# Fitting a Minibinder to YbbO

How does a small protein grip a surface that mixes oily side chains with polar backbone? This site on YbbO, from an unclassified member of the Methylococcaceae, offers helices and strands rich in leucine and isoleucine. Covering such side chains is favorable, but any polar group buried along with them needs a partner to replace the water it loses.

All structures and binding outcomes here come from computational prediction, not measurement.

The target: MSLSKTILITGCSSGIGYITAIELKKRGHNVIATARKPEDVSRLTQEGFTSIQLDLADGQSIQQAVNHAIELTGLIMALLANRALLKI

Our starting binder, 92 residues long: MSIYEFNKRPLSEEELKELLKDLRELYEEAKKGGKEAIGHFRLFYYLLKNMIKRFYPELAEEIESEENFLKLLKEYYGIASSEIIEIYKKLN

A model of the two together, with the target as the first chain:
């Protein structure tokens, strides 16, 4: 824990975000995996991630997710944005 | 894929400039529209707001409003390096 980063990753239900979450967890980081759908959050939790619901289209969801992540971990050391959607 | 890091300690001037450059890039993407781009900007905005409240408590009241926080961030690009650095030195 003290030698790893706490990383919040957006878009972890599938694709690049999911693969990145798996890889960073394998490297010993404390990964907070996020997904929009509650069923995906549950699946990520069953797979061993600390998981938070996050809907990037909903400002209240964003604020609640940040507060929840800080409550769970104290301080976010890094944010990993799934920029593939930002570059379309 | 982009990684935005928030340290446990106050940022150096160079680190702060890099962070604000990343925030500006997110802001420019958000201005083009699109809920996801706006969401990433707001997510980064709230994370940064929390870091400032934790390490620069004298600024916490000013940044409670989104308007004041965005004004502070915009002023950094022109004059904020000296003001933020002075506050940073005062805290350390």
């Amino acid at each position: 824990m003290s030698l790893s980063k706490t990383i919040l990753i957006t878009g972890c239900s599938s694709g690049i975000g999911y693969i990145t979450a798996i890889e960073l967890k394998k490297r010993g980081h404390n990964v907070i995996a996020t997904a929009r759908k509650p069923e995906d959050v549950s699946r990520l939790t069953q797979e061993g991630f600390t998981s938070i619901q996050l809907d990037l289209a909903d400002g209240q969801s964003i604020q609640q997710a940040v507060n929840h992540a800080i409550e769970l971990t104290g301080l976010i050391m890094a944010l990993l944005a799934n920029r593939a959607l930002l570059k379309i | 894929m982009s990684i935005y890091e928030f340290n446990k300690r106050p940022l150096s001037e160079e680190e702060l400039k890099e962070l604000l450059k990343d925030l500006r890039e997110l802001y420019e993407e958000a201005k083009k529209g699109g809920k996801e781009a706006i969401g990433h900007f707001r997510l980064f905005y709230y994370l940064l707001k929390n870091m400032i409240k934790r390490f620069y408590p004298e600024l916490a009241e000013e940044i409670e409003s989104e308007e004041n926080f965005l004004k502070l961030l915009k002023e950094y690009y022109g004059i904020a390096s000296s003001e933020i650095i002075e506050i940073y030195k005062k805290l350390n």

Each round makes one or more swaps in the parent, the best binder so far. Only improvements are carried forward.

## Round 1

What's the likely effect of H40M/L43H/F44E?

Result: A predicted loss in binding. In the parent's second helix, H40 hydrogen-bonds to target T10, L43 rests against target I62 and L79, and F44 also meets L79. The variant cannot be placed reliably. Polar groups at 43 and 44 may suit that oily surface poorly, but we cannot separate the swaps.

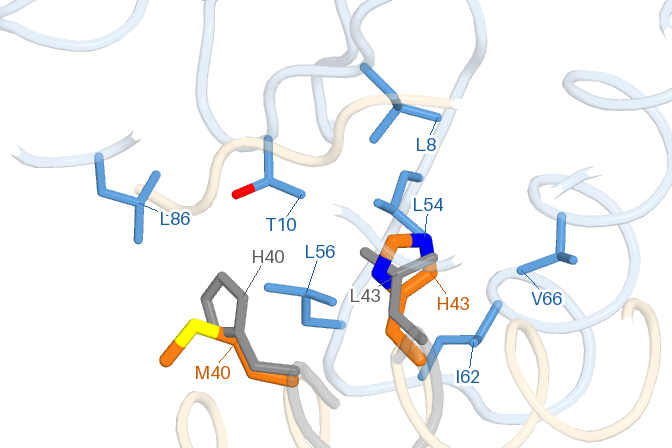
L43H and H40M near target T10, L56 and I62, with old side chains gray, new ones orange and target residues blue. These views use one predicted model apiece and draw its polar contacts as dashes; the text goes by what most predictions agree on, which may be fewer bonds.

## Round 2

Imagine a binder differing from the parent only by L26Y. How would its predicted affinity compare?

Result: Comparable predicted affinity. In the binder's first helix, L26 grazes target L86, whereas tyrosine lies against target L80. The new contact brings no evident benefit, so leucine stays.

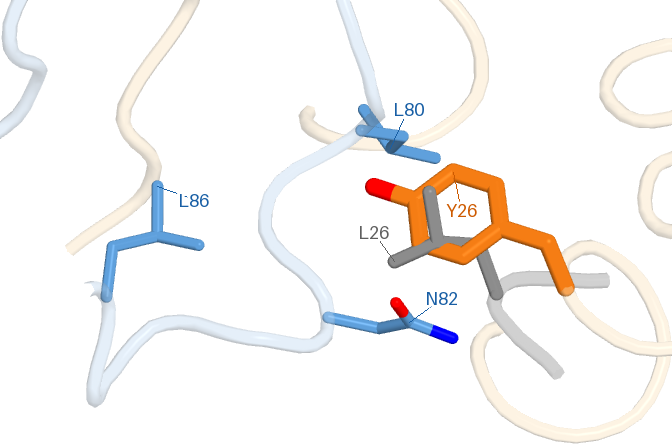
L26Y with target L80, N82 and L86.

## Round 3

Would you expect E36D/G39A/L47Y to be a gain or a loss?

Result: A large predicted loss, with no dependable pose. Along the parent's second helix, E36 meets target L56, G39 skims target L56 and I62, and L47 touches target V66 and L79. Extra bulk at 39 or 47 could crowd this face, though the shorter acid at 36 may also contribute.

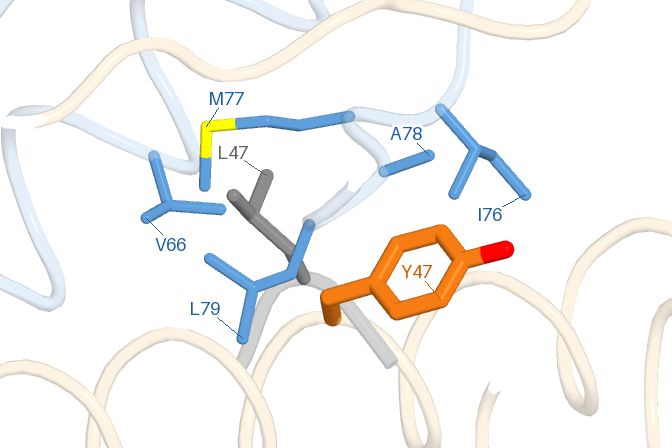
L47Y with target V66, M77 and L79.

## Round 4

How does Y46L alter the modelled interaction?

Result: The modelled interaction is enhanced. Y46, on the binder's second helix, touches target I62, Q63 and V66; leucine keeps Q63 and V66. The pose shifts, and binder R54 settles against target G74 and L75. Perhaps the smaller side chain lets the helix seat better. This variant becomes the parent.

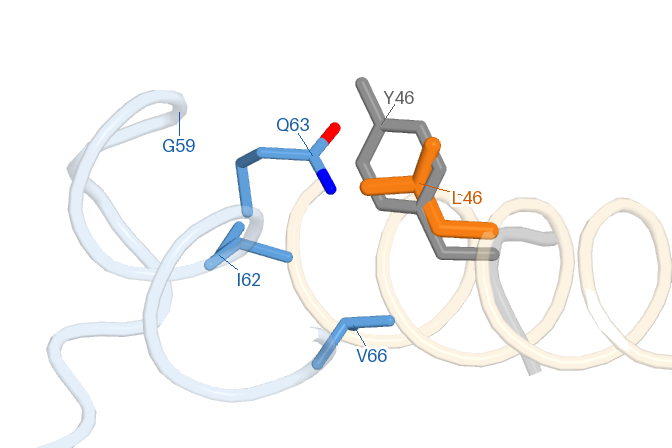
Y46L with target I62, Q63 and V66.

## Round 5

What is L16A likely to do?

Result: It is predicted to weaken binding. Neither residue at this first-helix position steadily touches the target, yet the pose moves: binder S2 switches its backbone pairing from target A81 to T10. Leucine may support the binder's own fold.

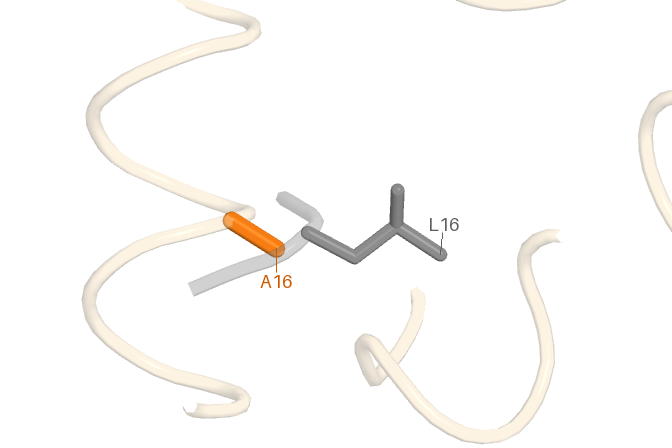
L16A, with no target residue close enough to draw.

## Round 6

Suppose the only difference is Y4L. How would predicted affinity compare?

Result: Lower predicted affinity than the parent. Y4, on the binder's strand, lies against target L79 and pairs with its backbone. Leucine makes the same kinds of contact with target L8 as the pose shifts. The broad aromatic ring may fill this space better.

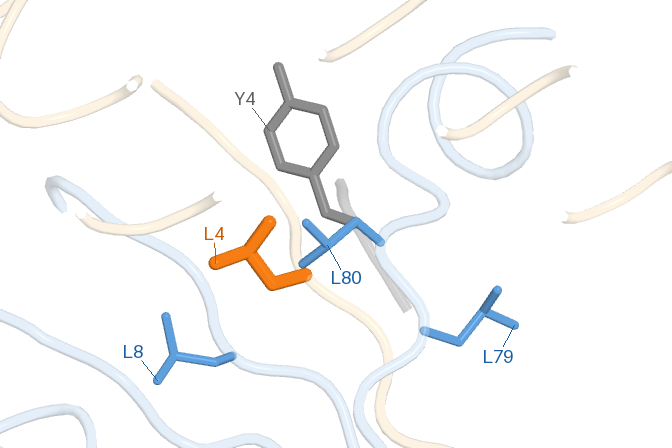
Y4L with target L8, L79 and L80, the old binder laid onto the new pose.

## Round 7

Is L43N a gain or a loss, in your view?

Result: A large loss in predicted binding. Binder L43 sits against target I62 and L79; with asparagine, no reliable pose emerges. The side chains are similar in size, so the probable cost is putting a polar amide among hydrocarbons.

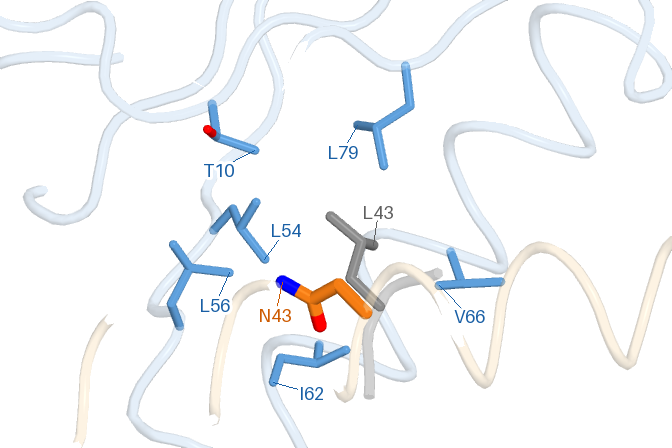
L43N laid onto the earlier pose, near target L56, I62 and L79.

## Round 8

How does S2A change the computed interaction?

Result: The computed interaction is diminished. Binder S2 pairs with the backbone of target A81, while alanine pairs with target T10, and binder I3 moves from target L80 to I9. Either residue can make backbone bonds, so the contacts do not clearly explain the loss.

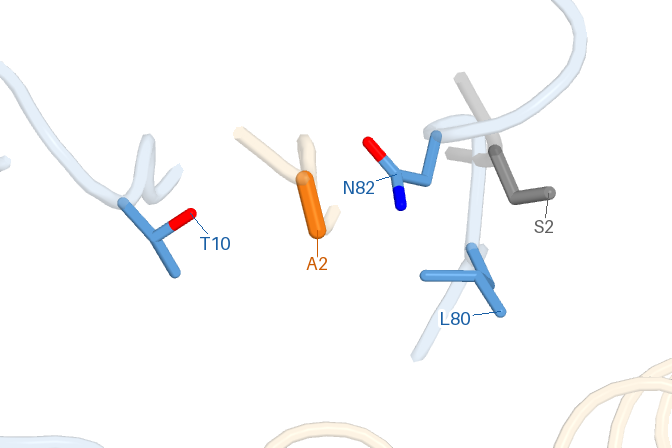
S2A with target T10, L80 and N82, the old binder laid onto the new pose.

## Round 9

What's the likely effect of R54E?

Result: A predicted loss in binding. R54, on the binder's second helix, hydrogen-bonds to the backbone of target G74 and leans on G74 and L75. Glutamate instead touches target I76 in a shifted pose. It cannot donate a hydrogen bond to a backbone carbonyl, which plausibly matters here.

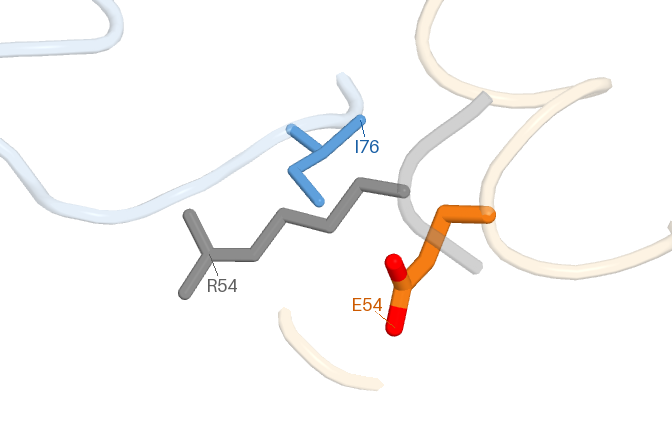
R54E with target I76, the old binder laid onto the new pose.

## Round 10

Picture the parent with just E25D. How would predicted affinity compare?

Result: Predicted affinity is roughly unchanged, and the parent stays. Neither acid holds a steady target contact from the binder's first helix. Binder S2 again moves from target A81 to T10, so that rearrangement alone need not be costly.

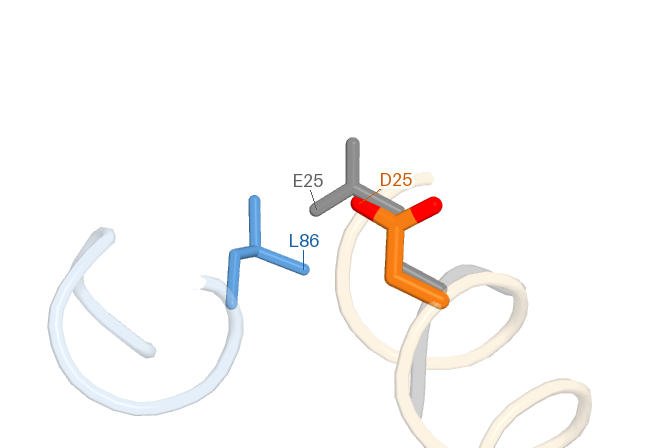
E25D with target L86.

## Round 11

Would you call G39L/L46V/N50K a gain or a loss?

Result: Seemingly a loss, as modelled. The pose shifts, and binder L39 engages target L56, which glycine only brushed. V46 adds target I62, while K50 keeps target I70 and adds V66 and a hydrogen bond to N67. These additions do not explain the decline: more contact need not mean a better fit.

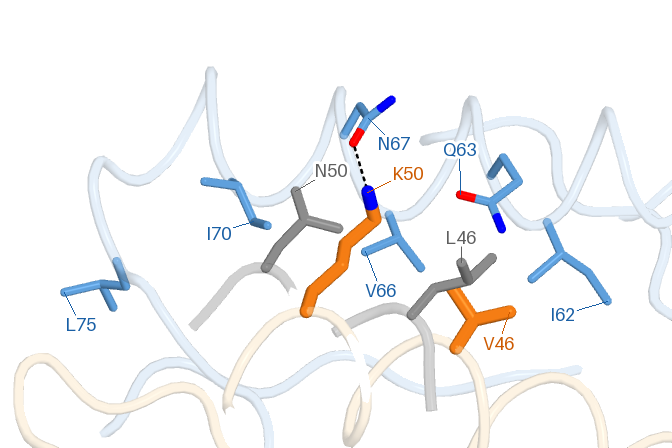
N50K and L46V with target I62, V66, N67 and I70.

## Round 12

How does K8N/N50E/M51K alter the predicted interaction?

Result: The predicted interaction is enhanced. Binder M51 only grazed target L75; lysine lies along target I76 and hydrogen-bonds to the backbone of M77. Binder N8, in a loop, gains target L75, and E50 retains target I70. The pose shifts, pairing binder S2 with target T10.

Lysine seems suited to a strand edge, with a hydrocarbon stem for packing and an amine for the backbone, but no swap is isolated here. All three enter the new parent.

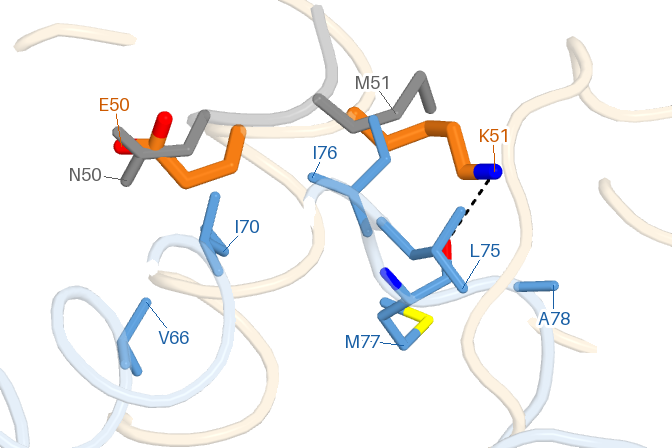
N50E and M51K with target I70, I76 and M77.

## Round 13

What is the likely consequence of L11A?

Result: A predicted loss in binding. L11 reaches from a binder loop to target A78. Alanine loses that contact, and the binder's N-terminus slips back toward target L80 and N82. The leucine may help anchor the parent's arrangement.

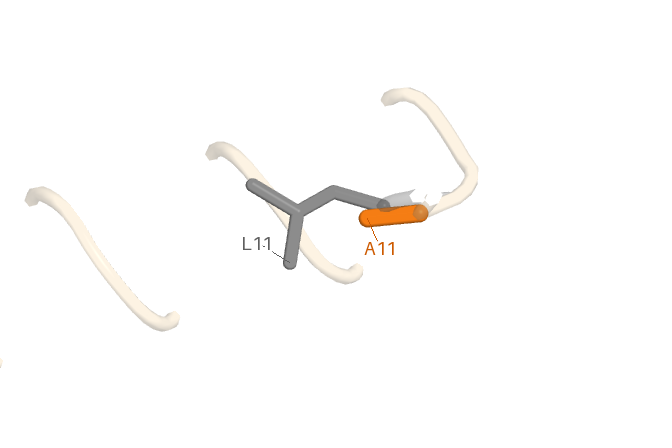
L11A, the old binder laid onto the new pose, with no target residue near enough to draw.

## Round 14

Imagine changing only F6K/K35E/L47V. How would predicted affinity compare?

Result: Far lower predicted affinity. F6, on the parent's strand, pairs with the backbone of target T6 and nestles among target L8, A69, L75, I76 and M77. Lysine holds none of these as the pose shifts. Binder E35 still meets target A57, while V47 keeps target V66 and trades M77 for I76 and L79. Losing the ring is the leading suspect, though it is not tested alone.

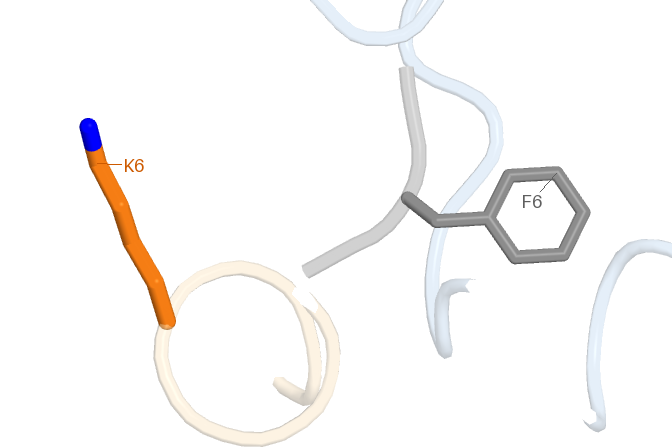
F6K, the old binder laid onto the new pose, with no target residue near enough to draw.

## Round 15

Is Y77F a gain or a loss, would you say?

Result: Seemingly a gain in predicted binding. Neither ring, in the binder's fourth helix, steadily touches the target, so contacts offer no explanation. Removing the hydroxyl might improve the binder's internal packing. The swap joins the parent.

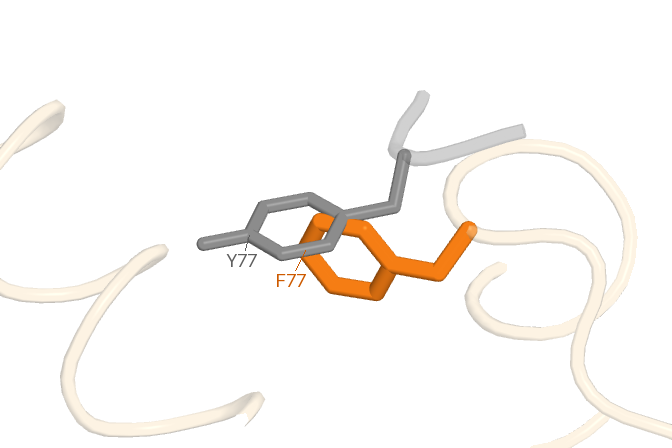
Y77F, with no target residue close enough to draw.

## Round 16

What does S2I/E5D/L43F do to the modelled interaction?

Result: The modelled interaction is greatly diminished. Binder I2 loses serine's hydrogen bonding to target T10. D5 keeps the salt bridge to target K5 but loses backbone pairing with target A78 and L79. Where L43 met target L56 and I62, phenylalanine reaches L8, T10, L54, I62, A65 and V66. The ring may push the binder out of position, or the strand swaps may disrupt pairing themselves.

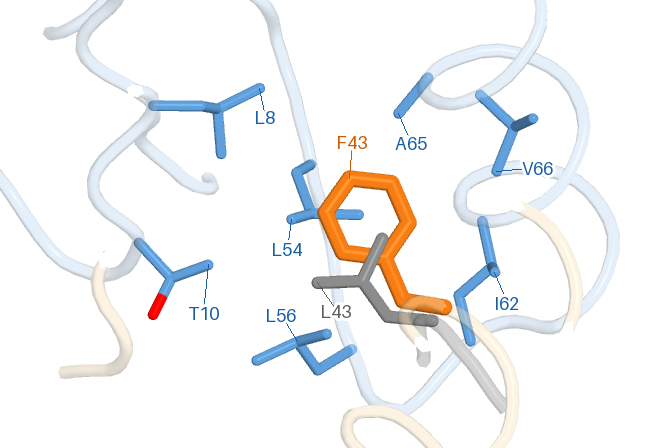
L43F with target L8, T10, L54, I62 and V66.

## Round 17

What's the likely effect of E18G?

Result: A predicted loss in binding. Binder E18 brushes target R83, while glycine has no steady contact. Elsewhere, binder K51 loses its bond to target M77, although binder N8 gains one to target G74. Glycine may loosen the first helix, and a weak charge attraction may also disappear.

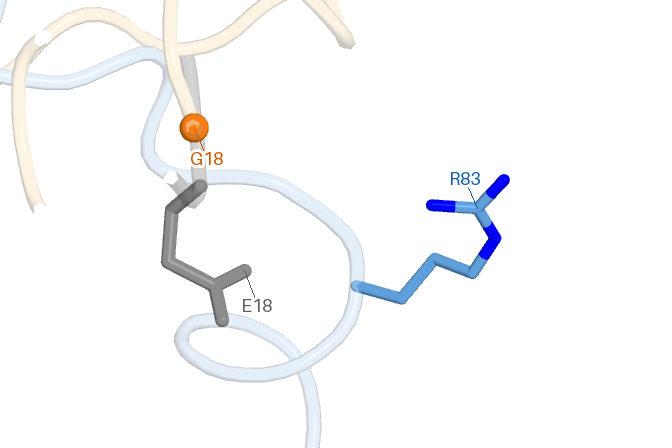
E18G with target R83.

## Round 18

Suppose the parent acquires E15K/L43K/F55W. How would predicted affinity compare?

Result: Far lower predicted affinity, with no trustworthy pose. In the parent, E15 skims target A78 and L79, L43 meets target L56 and I62, and F55 covers target I76. A charge at 43 probably suits that oily patch poorly, echoing L43N, but the other swaps may share the blame.

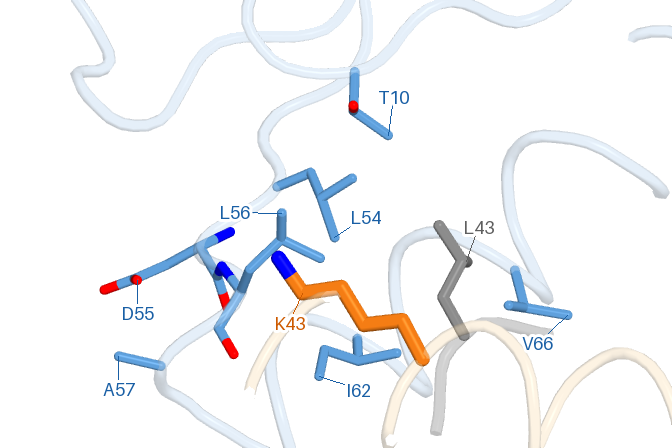
L43K laid onto the earlier pose, near target L56, I62 and V66.

## Round 19

Would you judge L48D a gain or a loss?

Result: A large predicted loss. L48, on the binder's second helix, rests against target M77. Aspartate loses that contact, and the shifted binder gives up the pairing of its S2 with target T10. A short, charged side chain probably disturbs both the interface and the helix's packing.

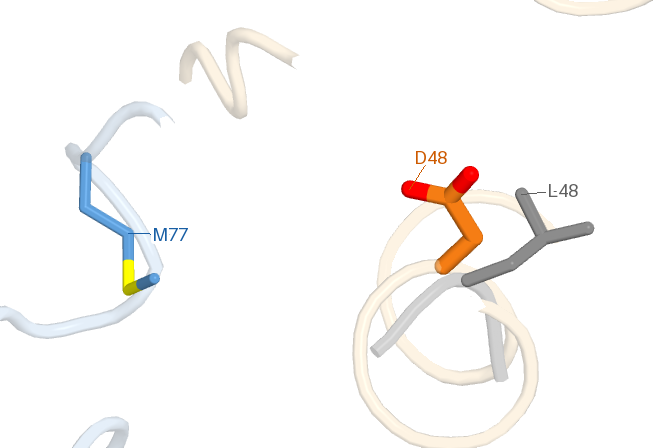
L48D with target M77.

## What this target wants

The best design carries K8N/Y46L/N50E/M51K/Y77F. It is predicted to bind far better than the start, with a confidently modelled interface.

Its sequence: MSIYEFNNRPLSEEELKELLKDLRELYEEAKKGGKEAIGHFRLFYLLLKEKIKRFYPELAEEIESEENFLKLLKEYFGIASSEIIEIYKKLN

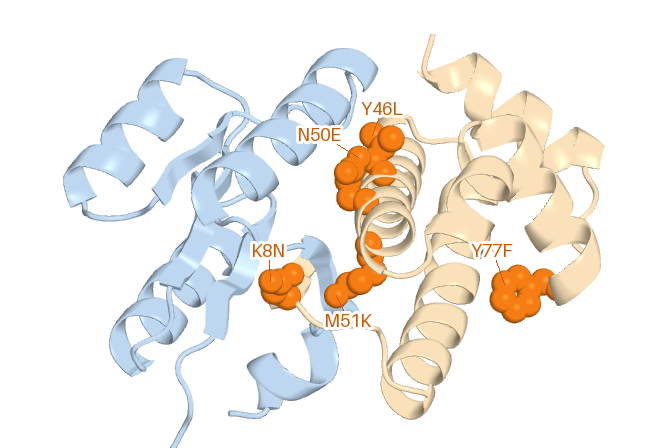
The final complex, with the target pale blue, the binder pale orange and side chains that differ from the start as orange spheres.

The predictions favor a binder strand, positions 2 to 7, whose backbone pairs with target T6, L8 and T10 and with the stretch from I76 to A81. Keep serine at 2, aromatic rings at 4 and probably 6, and a glutamate at 5 facing target K5. Binder L11 adds support nearby, while L19 and D22, both untested, meet target M77 and R83 respectively.

On the binder's second helix, they favor leucines at 43, 46, 47 and 48, covering target L56, I62, V66 and M77. Long hydrogen-bond donors reach the target backbone: arginine at 54 and, less certainly, lysine at 51. Away from the main interface, they prefer binder L16, E18 and F77.

Above all, the predictions argue against polar or charged side chains at binder position 43 and an acid at 48. They also disfavor an acid at 54, tyrosine at 46, and adding contacts for their own sake.